# Fitting a helical minibinder to a chagasin domain

Our starting design is an 80-residue minibinder that lays its first helix across the loops and strands of its target, with a second helix in support. The target is a proteinase inhibitor I42 chagasin domain-containing protein from Luteipulveratus.

Here is the target: MHHVMESPRPGQQIDLSVEDSLEIRLSHPSGTGYRWSADRVPSCVVLRRADAELGPTKSPVRTPGQARTSVIELMATEPGDGELRLALGRPWESEPAEVVDLMLTVR

And here is the starting binder: SVPEEKLMAIKASLEEMVEEINEYVAAGDSRMARYHYRLLEQIVEQRIKQLSRSQRRFLVREQRKLTDNPEILAALDRMN

Computed backbone of the complex, before any changes:
């Protein structure tokens, strides 16, 4: 099953079955170098991709300064639980601006 | 130098920064275009020291594919 989650909150619980995929969508400020990434991934899932929507979205016109969407995709590979850490940061900086920790359970 | 995964993340972030400048220029918002241009310059000058010369040349080459804006290209040339 493919799950889509938008703007998850800190501490949110996510329940998956083995072979499920999870797409997490998070907002980031456009053009500042900040992007969401998966800083810690529990062993029960694998990171499939981490990218951002570039250029025009579904809207035919994008307003400058409009936030963009980071997309992080995971695949549940085995039963288990653990913490998923998502971080908003610039790839050339060591300190993230924001962290969101989520709880994963795979059955 | 930096690992390949980090280099690709830097590339993607720079592409987004270049696109943002272009969008403000197209909208005629010169103040915001200048703000984002200066942000690009500062990041280039302050953060590329950890990159090898070949990594810097790679990033410049990739961004040149995306823009003809001479002010953006001049800022990127500082990586060379």
């Amino acid at each position: 099953m493919h799950h889509v989650m938008e703007s998850p909150r800190p501490g949110q619980q996510i329940d998956l079955s083995v072979e499920d995929s999870l797409e997490i969508r998070l907002s980031h400020p456009s053009g500042t170098g900040y992007r969401w990434s998966a800083d810690r991934v529990p062993s029960c899932v694998v990171l499939r991709r981490a990218d951002a929507e570039l250029g025009p979205t579904k809207s035919p016109v994008r307003t400058p300064g409009q936030a963009r969407t980071s997309v992080i995709e995971l695949m549940a590979t085995e039963p288990g639980d653990g913490e998923l850490r998502l971080a908003l940061g610039r790839p050339w900086e060591s300190e993230p601006a924001e962290v969101v920790d989520l709880m994963l359970t795979v059955r | 130098s930096v690992p390949e995964e980090k280099l690709m993340a830097i590339k993607a972030s720079l592409e987004e920064m270049v696109e943002e400048i272009n969008e403000y220029v197209a909208a005629g918002d010169s103040r915001m275009a200048r703000y984002h241009y200066r942000l690009l310059e500062q990041i280039v000058e302050q953060r590329i020291k950890q990159l090898s010369r070949s990594q810097r040349r790679f990033l410049v080459r990739e961004q040149r594919k995306l823009t003809d804006n001479p002010e953006i290209l001049a800022a990127l040339d500082r990586m060379n």

At one end of the interface, binder Ala9, Ile10, Ile43 and Arg47 gather around target Pro91 and Trp92. In the middle, binder Ser13, Glu16, Met17 and Glu20 follow the target loop from Ser30 to Gly33. At the other end, binder Glu19, Glu23 and Tyr24 meet a patch formed by target Arg62, Pro64, Gly65 and Arg68.

Every structure and outcome here is computed, and none is confirmed by experiment. All mutations are in the binder, and we compare each design with the best so far, which we call the reference.

## Design 1: p.Lys6Asp + p.Glu19Tyr

On helix 1, Lys6 grazes target Pro91 and Trp92, while Glu19 forms a salt bridge with target Arg68. This variant should bind far less tightly than the reference. It has no reliable modelled placement, so we cannot say which mutation does the damage.

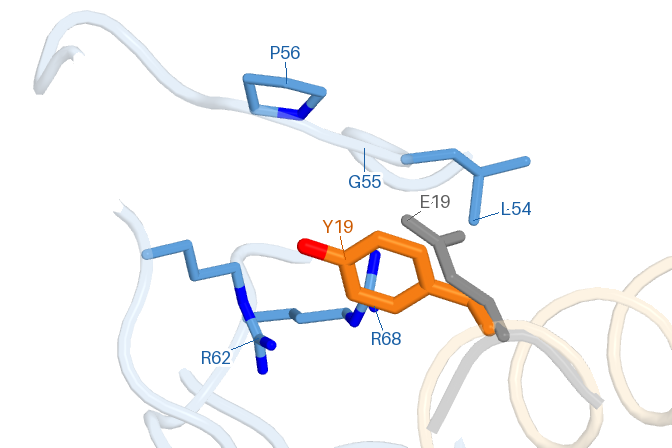
p.Glu19Tyr overlaid on the reference pose, old side chain gray and new orange, with target residues including Arg62 and Arg68 in blue. These views use one predicted model apiece and draw its polar contacts as dashes; the text goes by what most predictions agree on, which may be fewer bonds.

## Design 2: p.Met17Asn + p.Glu19Asp

Met17 lies against target Gly31, Thr32 and Gly33, and Glu19 pairs with target Arg68. Together, these mutations are predicted to strongly disfavor binding. No dependable pose emerges, but a short, polar asparagine may cover the loop poorly, and the shorter acid could also contribute.

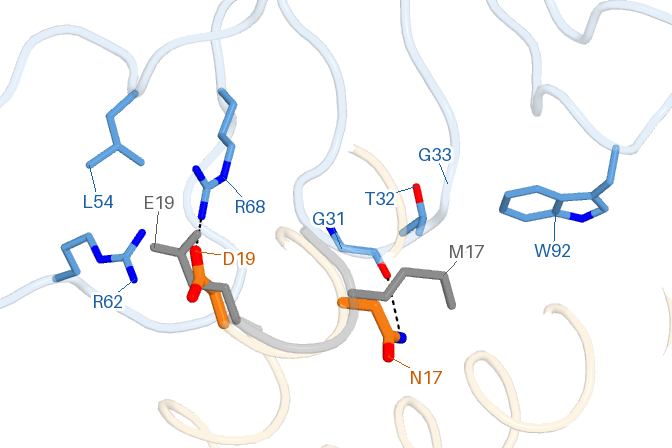
p.Met17Asn + p.Glu19Asp beside target Gly31 to Gly33, Arg62 and Arg68.

## Design 3: p.Glu16Asp + p.Tyr24Asn

Glu16 hydrogen-bonds to target His28 and the Gly31 backbone, while Tyr24 rests on target Pro64 and bonds to the Gly65 backbone. One would expect this variant to bind about as tightly as the reference, which we keep.

Asp16 holds on to target Gly31 but sits near the like charge of target Glu53, and Asn24 makes no lasting contact. Binder Met32 and His36 now lean on target Pro64 and Gly31, respectively, perhaps compensating.

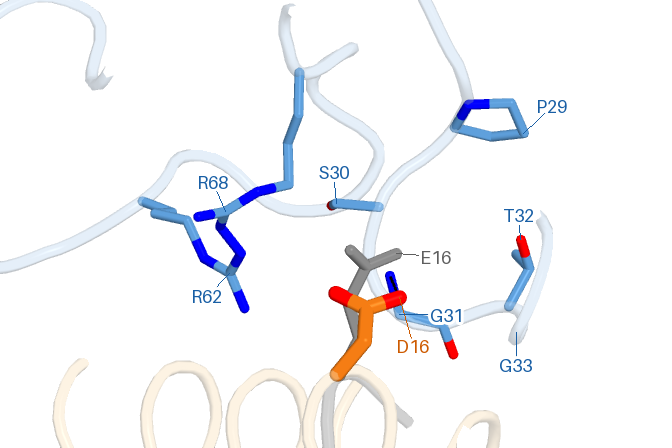
p.Glu16Asp with target Pro29 to Gly33 and Arg68.

## Design 4: p.Met17Glu

Now Met17, which covers target Gly31 to Gly33, changes alone. With this mutation, predicted affinity falls sharply. The binder's placement is uncertain, but a likely reason is the cost of stripping water from a charge where a nonpolar side chain fits.

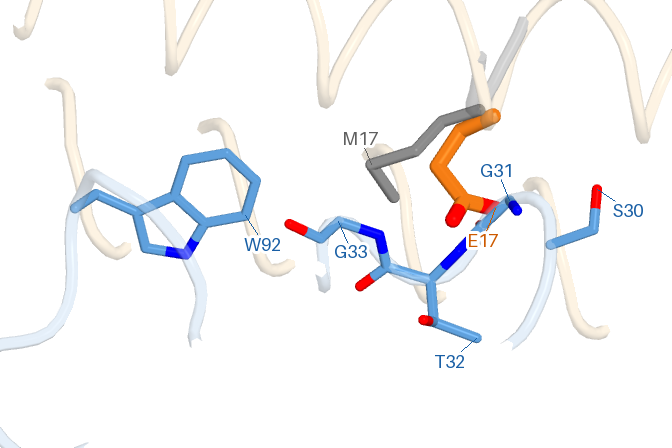
p.Met17Glu overlaid on the reference pose, near target Ser30 to Gly33 and Trp92.

## Design 5: p.Ala9Arg + p.Leu39His

Ala9 touches target Pro91, and Leu39, on helix 2, touches target Thr32. The variant should bind less tightly than the reference. Two nonpolar side chains become polar at once, and without a trustworthy pose we cannot separate their effects.

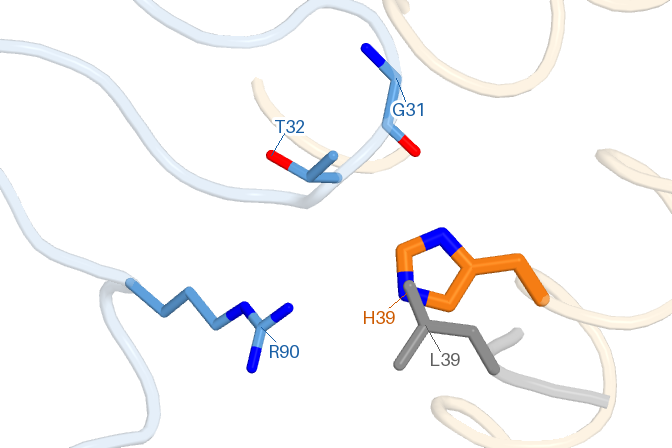
p.Leu39His with target Gly31, Thr32 and Arg90.

## Design 6: p.Glu23Leu + p.Gln46Val

Glu23 forms salt bridges with target Arg62 and Arg68 and touches Pro64, whereas Gln46, on helix 2, has no consistent target partner. This pair is predicted to favor binding, and the design becomes our reference.

Leu23 lies against target Arg62 and Pro64, while Val46 still lacks a steady contact. Binder Met17 also reaches target Trp92, and binder Glu19 pairs with target Arg62. Leucine may suit the proline ring and the arginine's hydrocarbon stem, although neither mutation is tested alone.

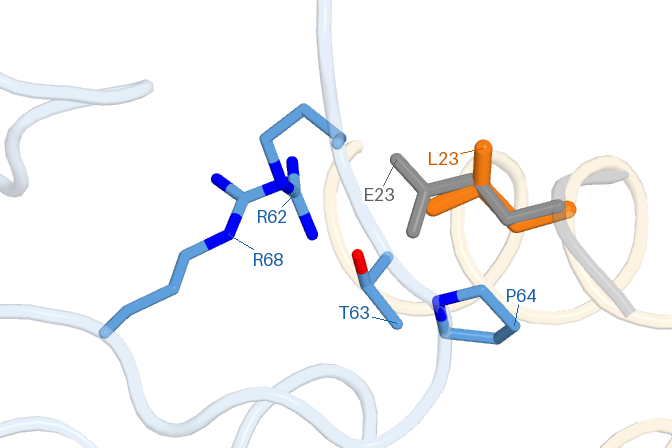
p.Glu23Leu beside target Arg62, Pro64 and Arg68.

## Design 7: p.Glu16Asp + p.Glu20Leu + p.Leu23Phe

In this reference, Glu16 contacts target His28, Arg35 and Arg68. Glu20 hydrogen-bonds to target Ser30 and the Gly65 backbone, and Leu23 covers target Arg62 and Pro64. One would expect this variant to bind far more weakly. No clear pose results. Leucine cannot make Glu20's hydrogen bonds, which is one plausible cause among three changes.

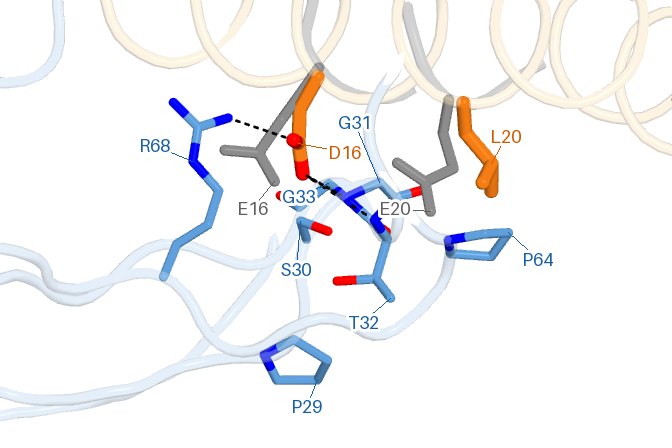
p.Glu16Asp + p.Glu20Leu with target Pro29 to Gly33, Pro64 and Arg68.

## Design 8: p.Tyr24Ile + p.His36Asn + p.Ile43Trp

Tyr24 meets target Pro64 and Gly65, His36 bonds to the target Gly31 backbone, and Ile43 sits against target Trp92. With all three mutated, affinity is expected to drop steeply. A bulky tryptophan might crowd target Trp92, but the modelled complex is too uncertain to tell.

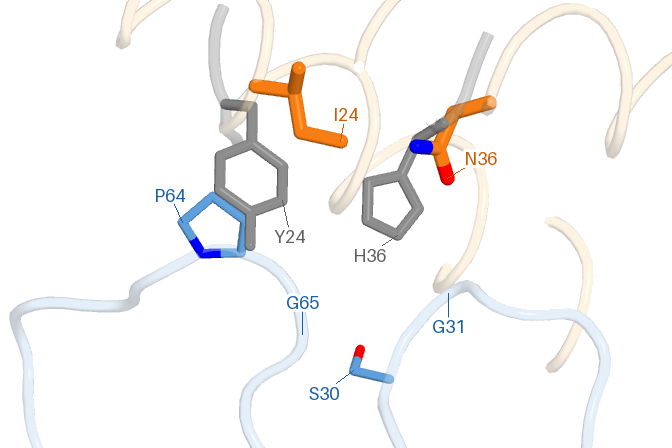
p.Tyr24Ile + p.His36Asn near target Ser30, Gly31, Pro64 and Gly65.

## Design 9: p.Glu16Tyr + p.His36Asp

Glu16 has a hydrogen bond to target His28 and a salt bridge to target Arg35, while His36 bonds to target Gly31. This variant should bind much less tightly than the reference. We get no convincing pose. Tyrosine gives up the charge pairing and aspartate may suit the loop backbone poorly, so either could matter.

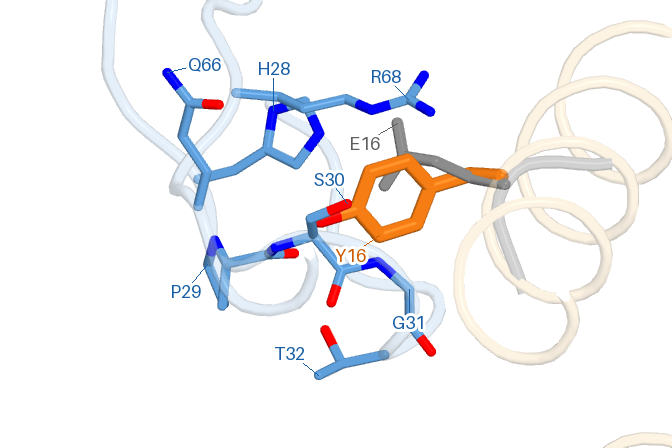
p.Glu16Tyr overlaid on the reference pose, beside target His28 to Thr32 and Arg68.

## Design 10: p.Lys6Trp + p.Glu16Tyr + p.Leu23Ile

Lys6 brushes target Pro91, Glu16 sits among target His28, Arg35 and Arg68, and Leu23 rests on target Arg62 and Pro64. The combination is predicted to weigh heavily against binding. Its placement is unresolved. Tyr16 is shared with design 9, which casts suspicion on it without isolating it.

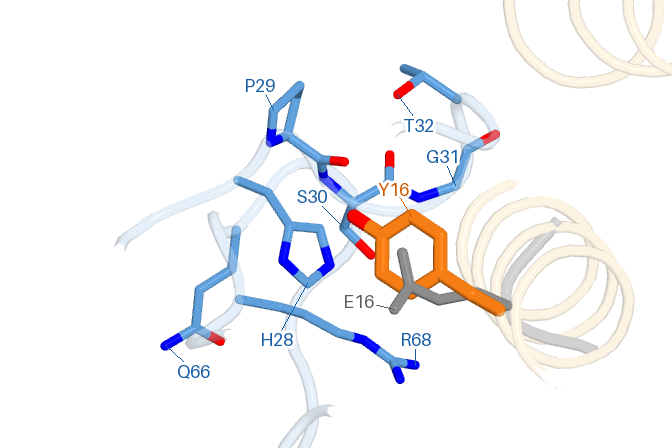
p.Glu16Tyr superimposed on the reference pose, with target His28, Gly31, Gln66 and Arg68.

## Design 11: p.Ala12Glu

Ala12, on helix 1, only just reaches target Arg35. One would expect the variant to bind about as tightly as the reference, which stays. Glu12 makes a salt bridge with that arginine but also approaches target Asp51, so attraction and repulsion may cancel.

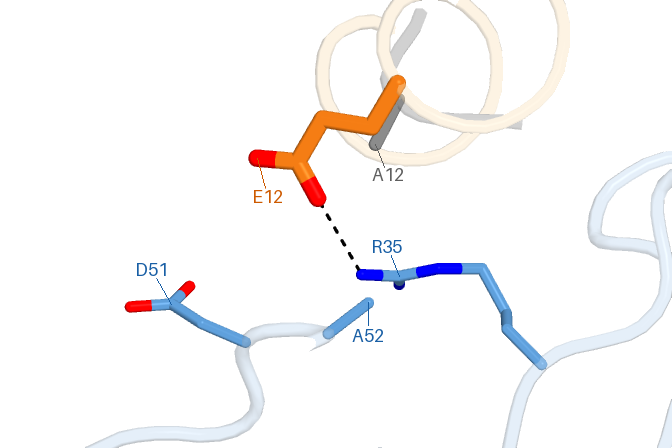
p.Ala12Glu with target Arg35, Asp51 and Ala52.

## Design 12: p.Arg47Leu

Arg47, on helix 2, lies against target Trp92. With leucine here, predicted affinity increases, and we carry the mutation forward.

Leu47 keeps that contact, binder Val46 and Gln50 join it, and binder Lys6 bonds to the target Pro91 backbone. Binder Ser13 and Met17 give up some packing. Removing the charge probably lets helix 2 settle more comfortably around the indole ring.

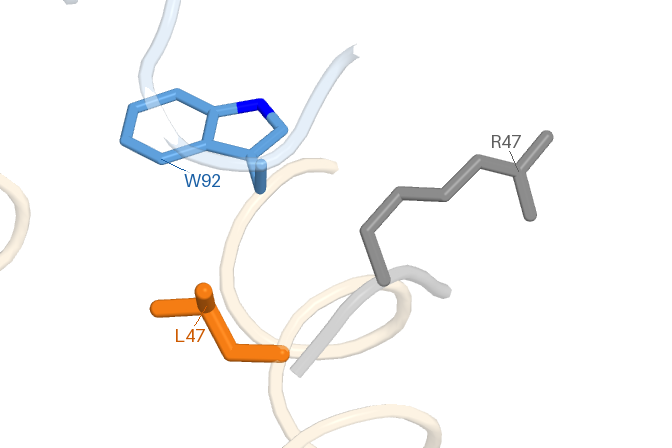
p.Arg47Leu beside target Trp92, with the previous binder overlaid on the new pose.

## Design 13: p.Ala12Gln + p.Glu19Ser + p.Ile43Met

Ala12 skims target Arg35, Glu19 pairs with target Arg68, and Ile43 touches target Trp92. This variant should bind about as well as the reference, so we leave it aside.

Gln12 hydrogen-bonds to target Arg35, Met43 stays on the tryptophan, and Ser19 gives up the salt bridge. That bridge seems dispensable, unless the other changes mask its loss.

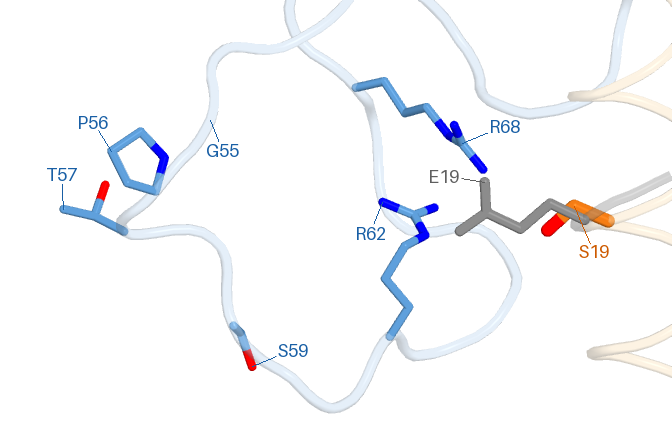
p.Glu19Ser near target Pro56, Arg62 and Arg68.

## Design 14: p.Ala9Arg + p.Ala12Val + p.Ile43Ala

Ala9 rests on target Pro91, Ala12 scarcely meets target Arg35, and Ile43 contacts target Trp92. These interface mutations are predicted to favor binding, and all three enter the reference.

Arg9 keeps the proline contact and hydrogen-bonds to target Ser37, while Val12 presses against target Arg35. Ala43 still touches target Trp92, and binder Leu14 now does too, perhaps because alanine leaves room. The credit belongs to the set. Since Arg9 is acceptable here, His39 becomes the likelier problem in design 5, though the backgrounds differ.

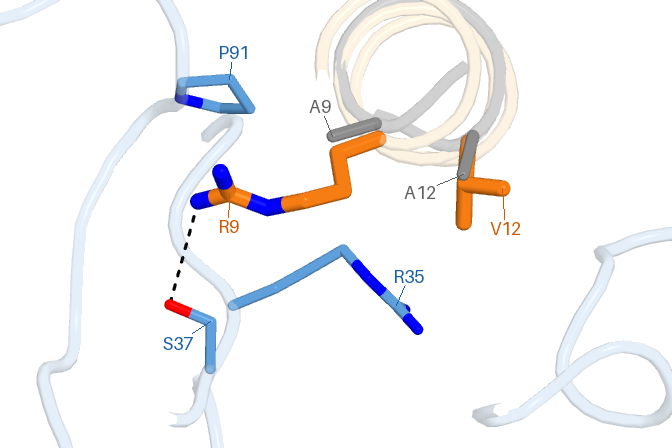
p.Ala9Arg + p.Ala12Val with target Arg35, Ser37 and Pro91.

## Design 15: p.Arg9His + p.Ser13Glu + p.Glu20Ser

All three old residues hydrogen-bond to the target: Arg9 to its Ser37, Ser13 to its Gly33 backbone, and Glu20 to its Ser30 and Gly65. One would expect far weaker binding than with the reference.

His9 and Glu13 still touch the target, and Ser20 hardly reaches it, but none keeps those bonds. Binder Glu16 also loses its bond to target His28. The combined loss plausibly explains the result.

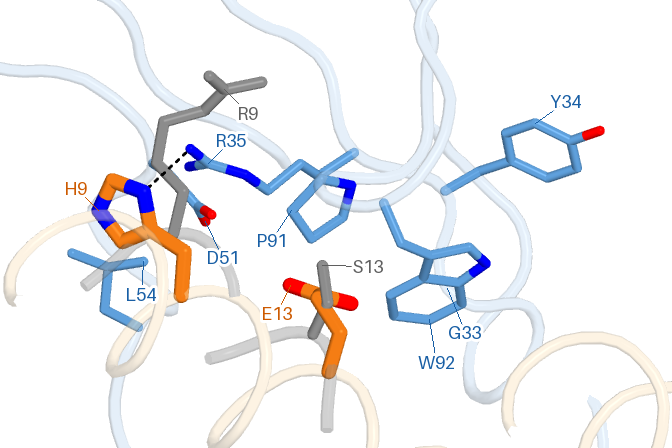
p.Arg9His + p.Ser13Glu among target Gly33, Arg35, Pro91 and Trp92.

## Design 16: p.Ser13Asn

Ser13 bonds to the target Gly33 backbone and touches target Trp92. With asparagine, predicted affinity stays roughly put, and the reference is unchanged. Asn13 preserves both interactions and reaches target Arg35 and Pro91, while binder Glu16 loses its packing on that arginine. A compact, neutral hydrogen-bonding residue appears sufficient.

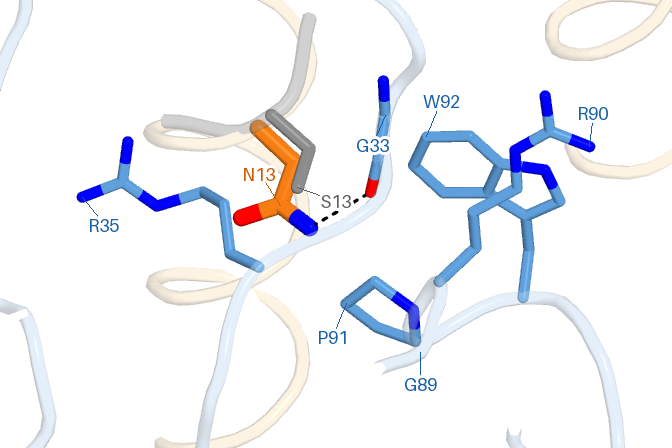
p.Ser13Asn with target Gly33, Arg35, Pro91 and Trp92.

## Design 17: p.Glu19Lys + p.Glu20Leu

Glu19 pairs with target Arg68, and Glu20 links two target loops through Ser30 and Gly65. This variant should bind far less tightly than the reference.

Lys19 finds no stable partner, and Leu20 touches target Gly31 and Pro64 without hydrogen bonding. Even distant binder Lys6 and Arg9 lose bonds. Removing two acids near the target's arginines may unsettle the whole helix.

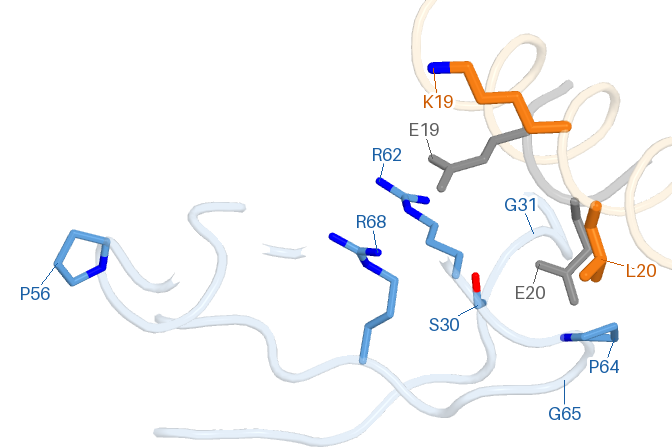
p.Glu19Lys + p.Glu20Leu near target Ser30, Gly31, Pro64, Gly65 and Arg68.

## Design 18: p.Glu20Tyr

Here Glu20, which fits against target Ser30 and Gly31 and bonds to Ser30 and Gly65, changes alone. The mutation is predicted to strongly disfavor binding.

Tyr20 hydrogen-bonds to target Ser30 and Arg68 but not Gly65, and binder Arg9 loses target Ser37. Design 3 also loses the Gly65 bond, at no evident cost, so glutamate's charge and shape probably matter beyond that single link.

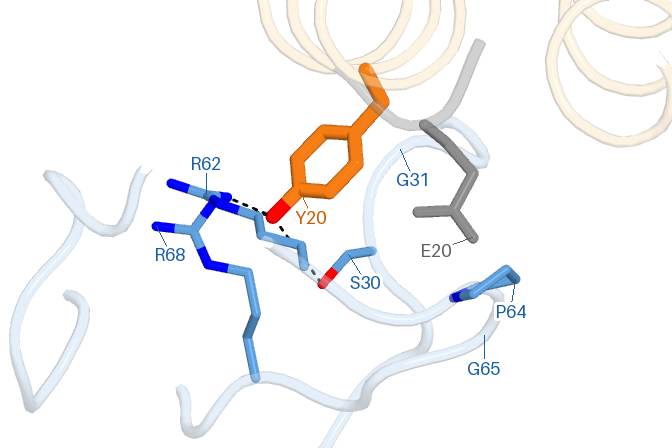
p.Glu20Tyr with target Ser30, Gly31, Gly65 and Arg68.

## Design 19: p.Lys6Ile + p.Glu20Lys

Lys6 rests on target Pro91 and bonds to its backbone, while Glu20 spans target Ser30 and Gly65. One would expect this variant to bind much more weakly than the reference.

Ile6 only grazes the proline. Lys20 keeps the bond to target Ser30 but misses Gly65, and binder Leu14 and Glu16 lose packing. Reversing the charge near target Arg62 and Arg68 is a likely contributor.

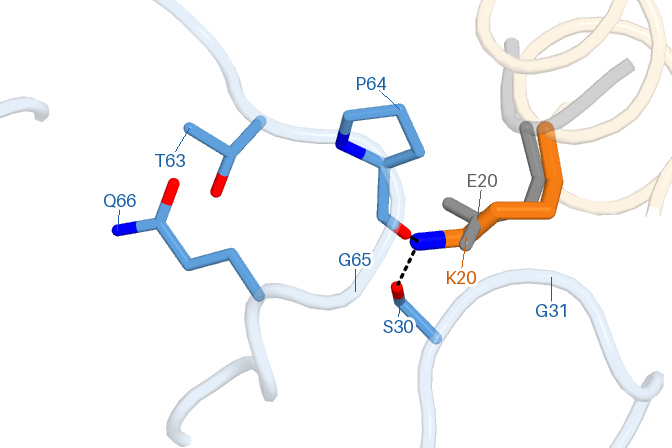
p.Glu20Lys beside target Ser30, Gly31, Pro64 and Gly65.

## What this target wants from a binder

The best of the series is design 14, which carries p.Ala9Arg + p.Ala12Val + p.Glu23Leu + p.Ile43Ala + p.Gln46Val + p.Arg47Leu. It is predicted to bind far better than the start, and its interface is modelled with confidence.

Here is its sequence: SVPEEKLMRIKVSLEEMVEEINLYVAAGDSRMARYHYRLLEQAVEVLIKQLSRSQRRFLVREQRKLTDNPEILAALDRMN

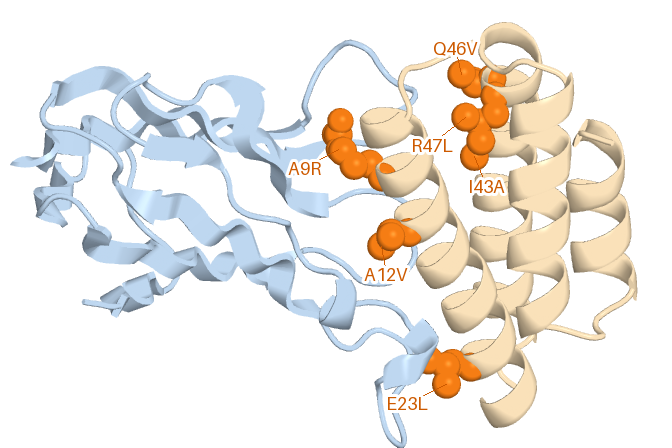
The whole final complex, target pale blue and binder pale orange, with side chains that differ from the start as orange spheres.

Around target Pro91 and Trp92, the predictions favor a largely nonpolar cradle of binder Ile10, Leu14, Ala43, Val46 and Leu47, with the cleanest evidence for leucine over arginine at 47. Binder Lys6, Arg9 and Gln50 add hydrogen bonds at the rim.

Along the target loop from Ser30 to Gly33, they favor a small, neutral polar residue at binder position 13, nonpolar methionine at 17, and glutamate at 20, where every design with a replacement fares far worse. Binder position 16 seems to prefer an acid, facing target His28, Arg35 and Arg68. Leucine at binder position 23 suits target Arg62 and Pro64, while binder positions 12, 19 and 43 allow some variety.

The predictions argue against an acid at binder position 17, against replacing Glu20 and, less certainly, against tyrosine at 16. And before you count on a new salt bridge, look at its neighbors, because a nearby like charge may cancel the expected gain.